# Mutating a nanobody against RusA

The target was the crossover junction endodeoxyribonuclease RusA from Oceanospirillales.

Target sequence: MIEFSIPFPPSVNNITAVAKGRKIMSKRGRQFKKDAVAAIKPQYRGPVQTGRLALRLTLYPPCRRKRDIDNYSKGVLDAITAANVWADDELVDDIRVIRGPVVKGGACFVEISKFEGMS

Starting nanobody (numbered sequentially along the chain): EVQLVESGGGLVQPGGSLRLSCAASGFISSNYLMAWYRQAPGKGRELVAGIIGPDFTFYADSVKGRFTISRDNAKNTLYLQMNSLRPEDTAVYYCAATGYDWEGGTFIEHWGQGTLVTVSS

Folding the sequences together gives this model.
């Protein structure tokens, strides 16, 4: 079981921007990735994971504003990949996302385990 | 079964310090939000401080800079260091653990019975 806390991720709508007719990473997306990677490194020093994985996300939103929880996993997966916790987010076969209580400033708790698929 | 037991409350003069402890019996998953709440007479219960995982902490504005939440995973204990205490900090302080049980598919809430803190000259 691999576990760590990161900042509350931006929505998928806020992690990209358009420049010169192409989608690029937005300033919010770049800042989140930087901050999340910096948070992950001291919390995980293990090997790069290469097997099939299950991912559990607990989102702690910063306020009661309405949010579609399926919009908040993309930035997290990108940050985990950038932190070299796993080789590729394609390895994730099972993902669950849950809305937790509101906490000041927001947070996200990440749990990664081996995927025990159907044999 | 999880039980939470607070200790360290008491009577203290304004400007003084107290350290609250919350000992947990049983397993508390690392994804649990561990928090201190307080309730003054005639008021609702309010969040004081919380911690998620090893070191993600947050505080109510009224206590920021004066209170410090921490946890000791080896002792399965949550702490609240309260400095520069004021009369308005007088309340019953509760330890709480809230988390999602992935196998059961539900949020679980555990509360202690509370410890009284009185700040008075």
């Amino acid at each position: 079981m691999i576990e760590f806390s990161i900042p509350f991720p931006p929505s998928v709508n806020n992690i990209t921007a358009v420049a010169k007719g192409r989608k690029i990473m937005s300033k919010r997306g770049r800042q989140f990735k930087k901050d999340a990677v910096a948070a992950i490194k001291p919390q995980y020093r293990g090997p790069v994971q290469t097997g099939r994985l299950a991912l559990r996300l607990t989102l702690y939103p910063p306020c009661r504003r309405k949010r579609d929880i399926d919009n908040y996993s993309k930035g997290v997966l990108d940050a985990i990949t950038a932190a070299n916790v796993w080789a590729d987010d394609e390895l994730v076969d099972d993902i669950r996302v849950i809305r937790g209580p509101v906490v000041k400033g927001g947070a996200c708790f990440v749990e990664i385990s081996k995927f025990e698929g159907m044999s | 079964e999880v039980q939470l037991v607070e200790s360290g409350g008491g009577l203290v003069q304004p400007g003084g310090s107290l350290r609250l402890s919350c000992a947990a019996s049983g397993f508390i998953s690392s994804n649990y939000l561990m928090a201190w709440y307080r309730q003054a007479p005639g008021k609702g219960r309010e969040l004081v401080a919380g911690i998620i995982g090893p070191d993600f902490t947050f505080y109510a504005d009224s206590v920021k800079g004066r209170f410090t939440i921490s946890r000791d995973n080896a002792k399965n204990t949550l702490y609240l260091q309260m400095n520069s205490l004021r009369p308005e900090d007088t309340a019953v302080y509760y330890c709480a653990a809230t988390g999602y049980d992935w196998e059961g598919g539900t949020f679980i809430e555990h509360w202690g019975q509370g410890t009284l803190v009185t700040v008075s000259s």

All structures and outcomes here came from computation, and no affinity was measured.

## 1. I52L+Y100F+F107L

I52L+Y100F+F107L was predicted to bind far more weakly than the starting nanobody, the first reference. In that reference, binder Ile52 lay against target Tyr60, Val103 and Phe109, while binder Tyr100 and Phe107 both met target Ile98. The mutant could not be placed reliably, so no single mutation could be blamed.

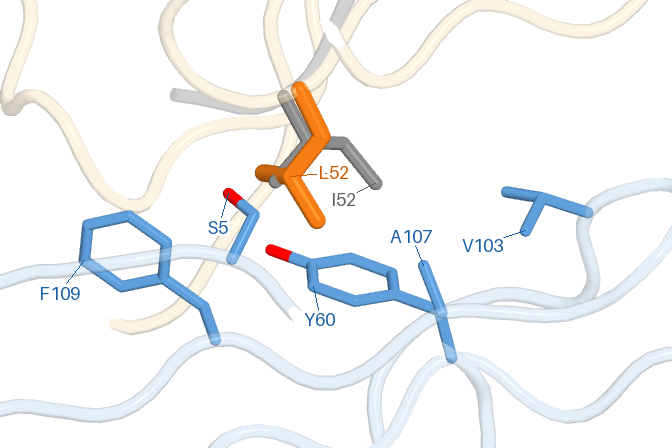
I52L beside target Ser5, Tyr60, Val103 and Phe109, with the old side chain gray, the new one orange and target residues blue. Only one of the repeated predictions is pictured each time, with dashes for its possible hydrogen bonds; only those that persist from model to model count as bonds in the text.

## 2. F58S+F107W

F58S+F107W was predicted to improve binding and became the reference. In CDR2, Ser58 traded contact with target Val103 for a hydrogen bond to the target Lys104 backbone. In CDR3, Trp107 kept target Ile98 and Gly100, left Arg99 and reached Thr58 and Pro101. The broader ring, the new hydrogen bond or both may have helped.

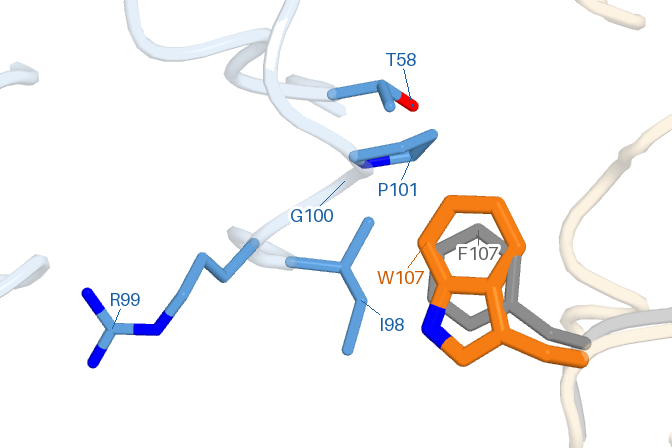
F107W beside target Thr58, Ile98, Gly100 and Pro101.

## 3. S30L+P54R

S30L+P54R scored above the reference and replaced it. CDR1 position 30 gave up a hydrogen bond to target Glu3 and settled against target Phe109, a plausible partner for leucine. In CDR2, Arg54 only grazed target Glu3, while Phe56 gained contact with target Ser5, Ile6 and Pro7.

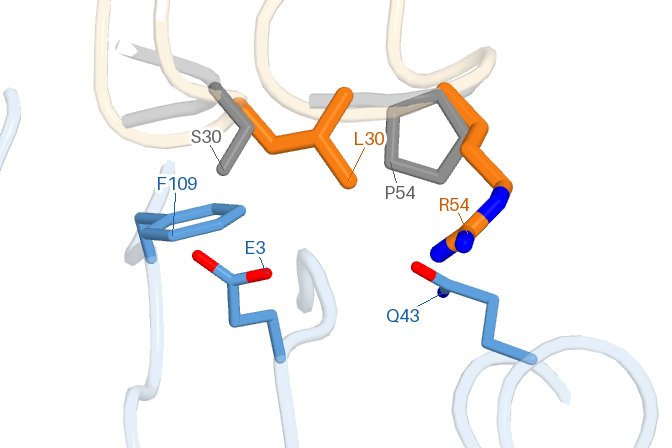
S30L and P54R beside target Glu3, Gln43 and Phe109.

## 4. L33F+F56T

The predicted effect of L33F+F56T was strongly negative. Binder Phe33 lacked leucine's contact with target Pro101, and binder Thr56 replaced broad aromatic packing with a hydrogen bond to target Ser5. Binder Ile52 and Ser58 also lost their hydrogen bonds, suggesting that CDR2 sat less well.

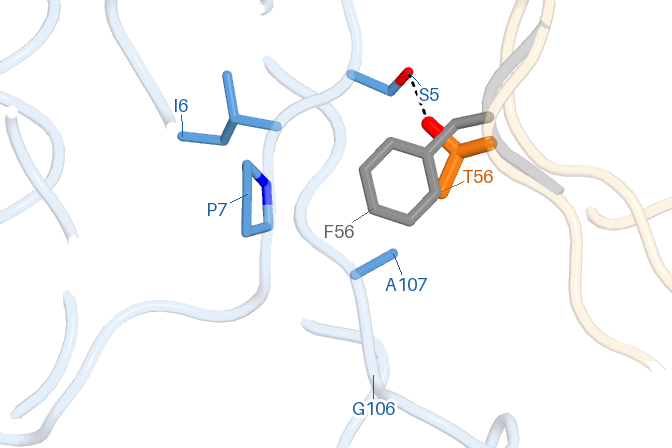
F56T beside target Ser5, Ile6, Pro7 and Ala107.

## 5. L30F+S58K

L30F+S58K was predicted to impair binding. Binder Phe30 added contact with target Glu3. Binder Lys58 lay against target Val103 and hydrogen-bonded to the target backbone at Gly106 instead of Lys104. That switch may have been costly, as may the separation of binder Leu33 from target Pro101.

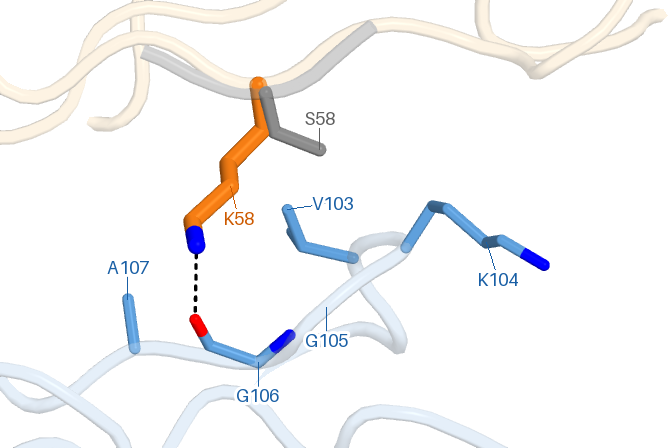
S58K beside target Val103, Lys104 and Gly106.

## 6. R54E+W107F

R54E+W107F scored far below the reference. The binder's smaller Phe107 no longer reached target Pro101, and its Glu54 found no stable partner. Reduced ring coverage was one possible cause, and repulsion from target Glu3 was another.

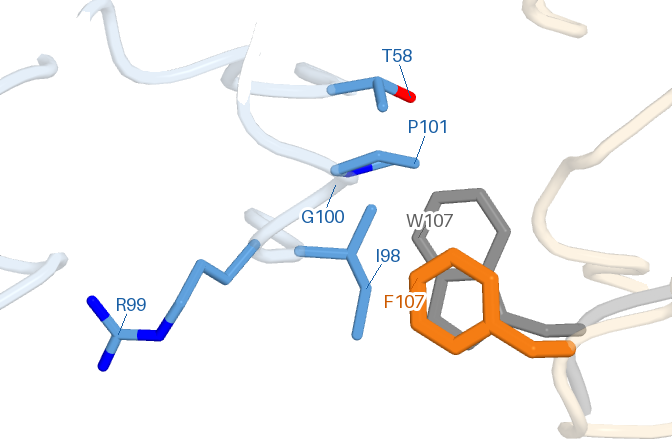
W107F beside target Ile98, Gly100 and Pro101.

## 7. D55Y+F56L

D55Y+F56L was predicted to bind more weakly. Binder Tyr55 reached target Gln43, where aspartate had made no lasting contact, but binder Leu56 lost target Pro7. The binder's Leu33 and Leu47 also lost target Pro101 and Val103, respectively, so the losses apparently outweighed the gain.

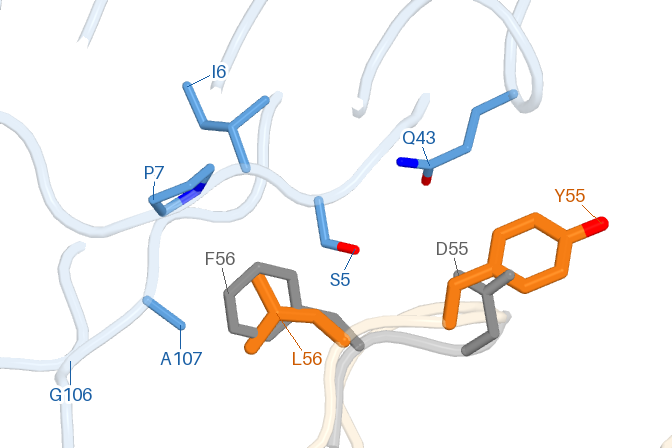
D55Y and F56L beside target Ser5, Pro7, Gln43 and Ala107.

## 8. N31W+T98W

N31W+T98W was predicted to impair binding severely. Binder Asn31 had touched target Phe109 and Glu111 and made a backbone hydrogen bond to target Tyr60, which binder Thr98 only brushed. Two tryptophans may have crowded this area, although no dependable complex emerged to show it.

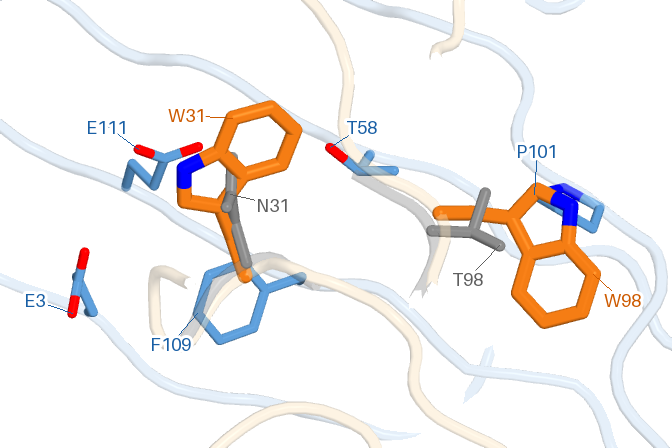
N31W and T98W beside target Pro101, Phe109 and Glu111.

## 9. D55S+F56R+Y100V

For D55S+F56R+Y100V, the predicted effect was strongly negative. The mutations removed the binder rings that had rested on target Pro7 and Ile98, along with an aspartate that had no steady partner. Lost aromatic packing was a reasonable explanation, but the binding geometry was uncertain.

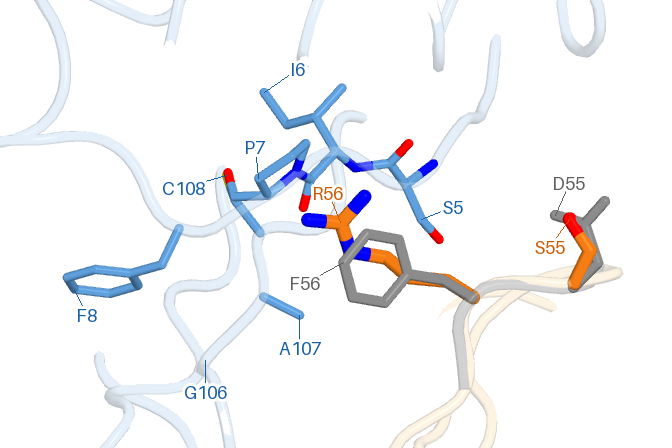
D55S and F56R, overlaid on the reference pose, beside target Ser5, Ile6, Pro7 and Ala107.

## 10. G53I+W107D

G53I+W107D scored far below the reference and gave no trustworthy arrangement. Isoleucine added bulk where binder Gly53 had skimmed target Ser5 and Phe109. Aspartate put a charge where binder Trp107 had covered the nonpolar target residues Ile98 and Pro101. Either could have been disruptive.

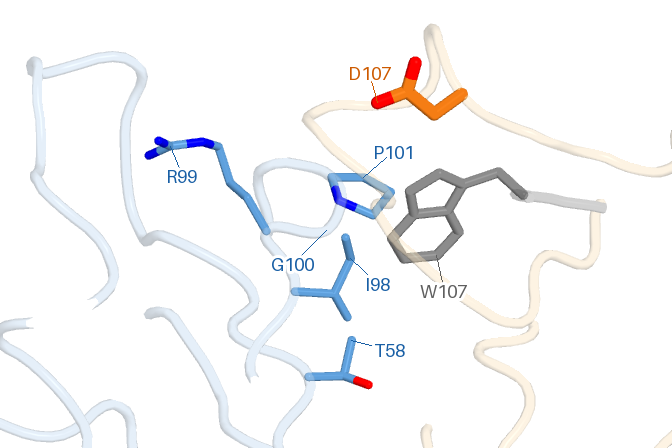
W107D, overlaid on the reference pose, beside target Ile98, Gly100 and Pro101.

## 11. N31D+F56H

N31D+F56H was predicted to bind much more weakly. With no reliable placement, only the old contacts offered clues. Binder Asp31 would bring a negative charge near target Glu111, and binder His56 would present a more polar ring to target Ile6, Pro7 and Ala107.

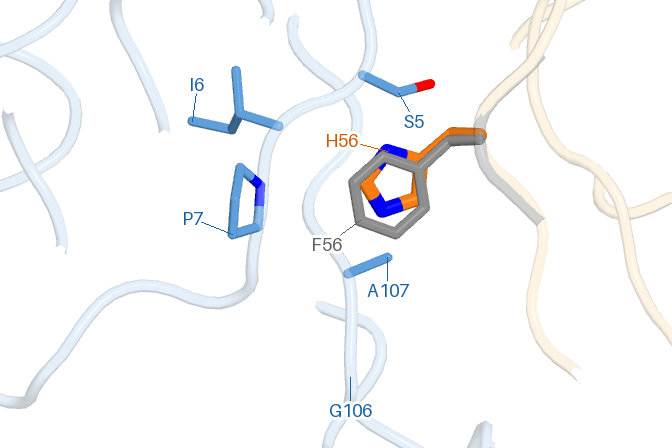
F56H, overlaid on the reference pose, beside target Ile6, Pro7 and Ala107.

## 12. S58F+W107L

S58F+W107L had a large negative predicted effect. Restoring binder Phe58 exchanged the hydrogen bond to target Lys104 for contact with Val103, while binder Leu107 made no sustained contact. Both interactions gained at these positions in mutant 2 were gone, which probably explained the drop.

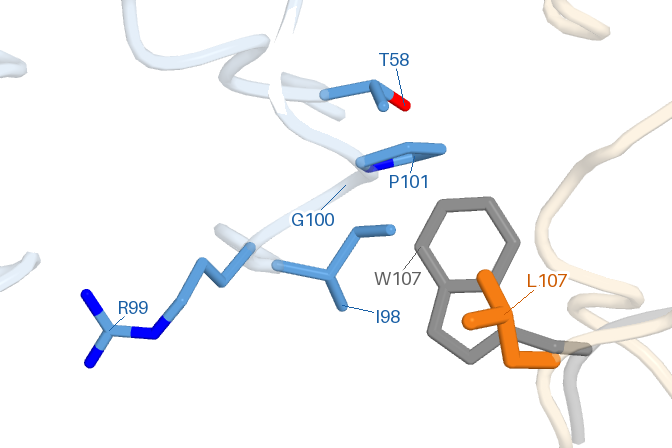
W107L beside target Ile98, Gly100 and Pro101.

## 13. F56L+Y59L

F56L+Y59L scored about level with the reference, which was kept. Binder Leu56 again lost target Pro7, and binder position 59 still only brushed target Lys104. Leucine thus seemed tolerable at 56, hinting that the loss in mutant 7 involved D55Y.

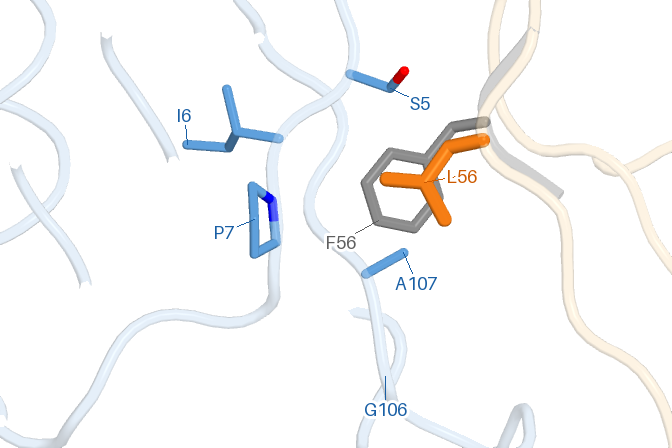
F56L beside target Ser5, Ile6, Pro7 and Ala107.

## 14. L30W+G53F

L30W+G53F was predicted to impair binding greatly. Binder Trp30 stayed on target Phe109, and binder Phe53 pressed against target Ser5, Gln43 and Phe109. However, the binder's Asn31, Leu33 and Leu47 all lost packing, so the added bulk may have displaced the surrounding interface.

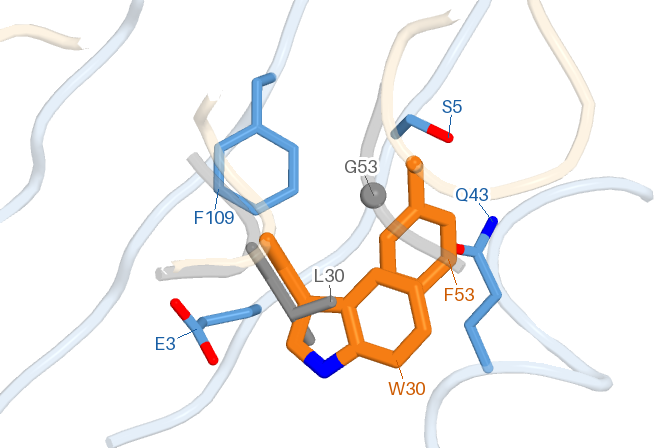
L30W and G53F beside target Glu3, Ser5, Gln43 and Phe109.

## 15. F56T+G99R+T106R

F56T+G99R+T106R was predicted to bind more tightly and became the reference. Binder Thr56 hydrogen-bonded to target Ser5, and binder Arg54 to the target Pro42 backbone. Binder Asn31 lost its backbone bond to target Tyr60 but gained a hydrogen bond to target Glu111.

Neither new arginine touched the target consistently, so contacts did not reveal their role. F56T had also appeared in mutant 4, a warning against judging one mutation by the result of its group.

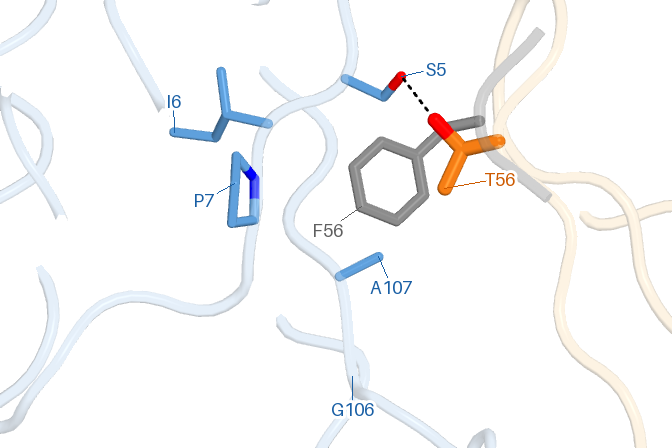
F56T beside target Ser5, Ile6, Pro7 and Ala107.

## 16. L33F+T57I+T98I

The predicted effect of L33F+T57I+T98I was positive, and all three mutations were carried forward. Binder Leu33 had by now packed only against target Tyr60, whereas Phe33 also covered target Pro101 and Val103. Neither isoleucine made steady contact, and binder Trp107 lost target Pro101.

The phenyl ring plausibly suited this hydrophobic patch. Yet L33F+F56T had scored poorly in mutant 4, so the pair's effect apparently depended on the other mutations present.

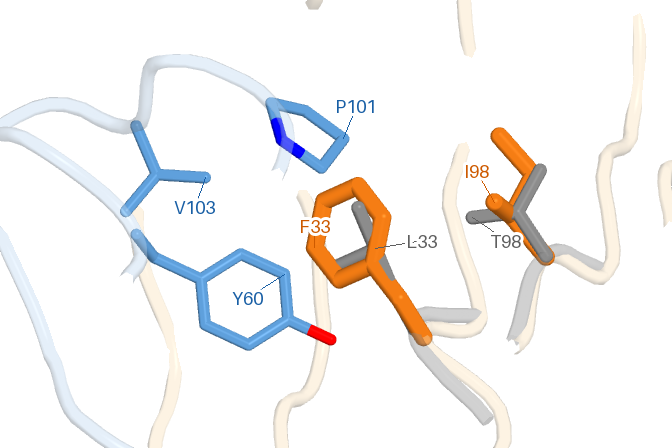
L33F and T98I beside target Tyr60, Pro101 and Val103.

## 17. L30V+Y59W+Y100F

L30V+Y59W+Y100F scored far below the reference. The binder's shorter Val30 kept target Glu3 but lost Phe109, while contacts at binder positions 59 and 100 were unchanged. Binder Arg54 also lost target Pro42 and Gln43, and binder Trp102 lost target Val97, suggesting a wider disturbance.

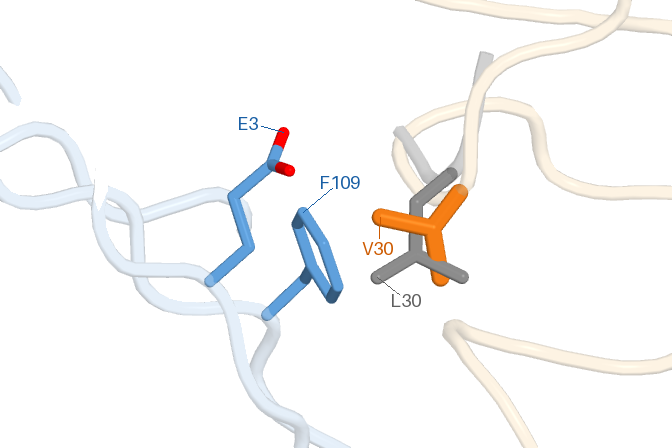
L30V beside target Glu3 and Phe109.

## 18. G53I+W102Y

G53I+W102Y was predicted to bind far more weakly, and its position on the target was unresolved. Binder Trp102 had spanned target Arg56, Leu57, Arg96, Val97 and Ile98 and hydrogen-bonded to target Glu111. Tyrosine probably could not reproduce that fit, though bulk at binder position 53 was also suspect.

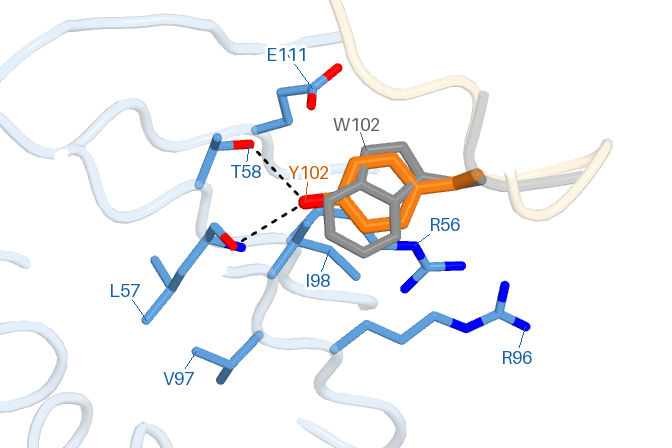
W102Y beside target Arg56, Arg96, Ile98 and Glu111.

## What the predictions favored

Mutant 16 was the best design overall, with a confidently modelled interface and much tighter predicted binding than the start. It carried S30L+L33F+P54R+F56T+T57I+F58S+T98I+G99R+T106R+F107W.

Final sequence: EVQLVESGGGLVQPGGSLRLSCAASGFISLNYFMAWYRQAPGKGRELVAGIIGRDTISYADSVKGRFTISRDNAKNTLYLQMNSLRPEDTAVYYCAAIRYDWEGGRWIEHWGQGTLVTVSS

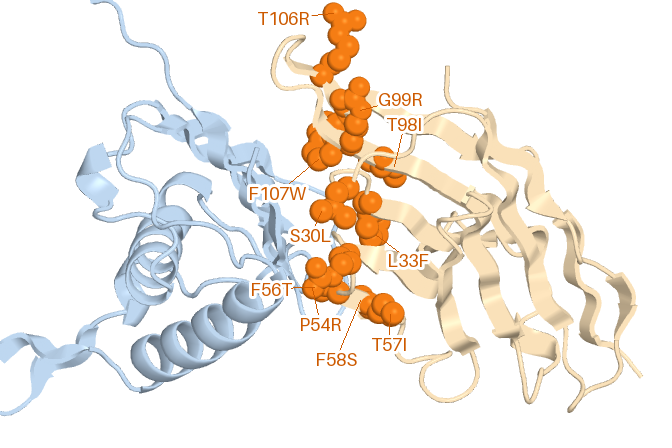
The final complex, with the target pale blue, the binder pale orange and side chains that differ from the start as orange spheres.

The predictions favored hydrophobic coverage of the target's strands and adjoining loop. In the binder's CDR3, that meant Tyr100, Trp102 and Trp107 around target Ile98. Binder Phe33 and Ile52 covered target Tyr60 and Val103, and binder Leu30 reached target Phe109.

Around this core, the favored design used polar side chains. Binder Asn31 and Thr56 hydrogen-bonded to target Glu111 and Ser5, respectively, while binder Arg54 and Ser58 bonded to the target backbone. The binder's framework Asp61 formed a salt bridge with target Lys104.

Because mutations always came in groups, the warnings remain inferences. The predictions disfavored binders with smaller residues in place of Trp102 or Trp107, bulk at Gly53, large side chains at 58, aromatic rings or valine at 30, or acids at 31 or 54.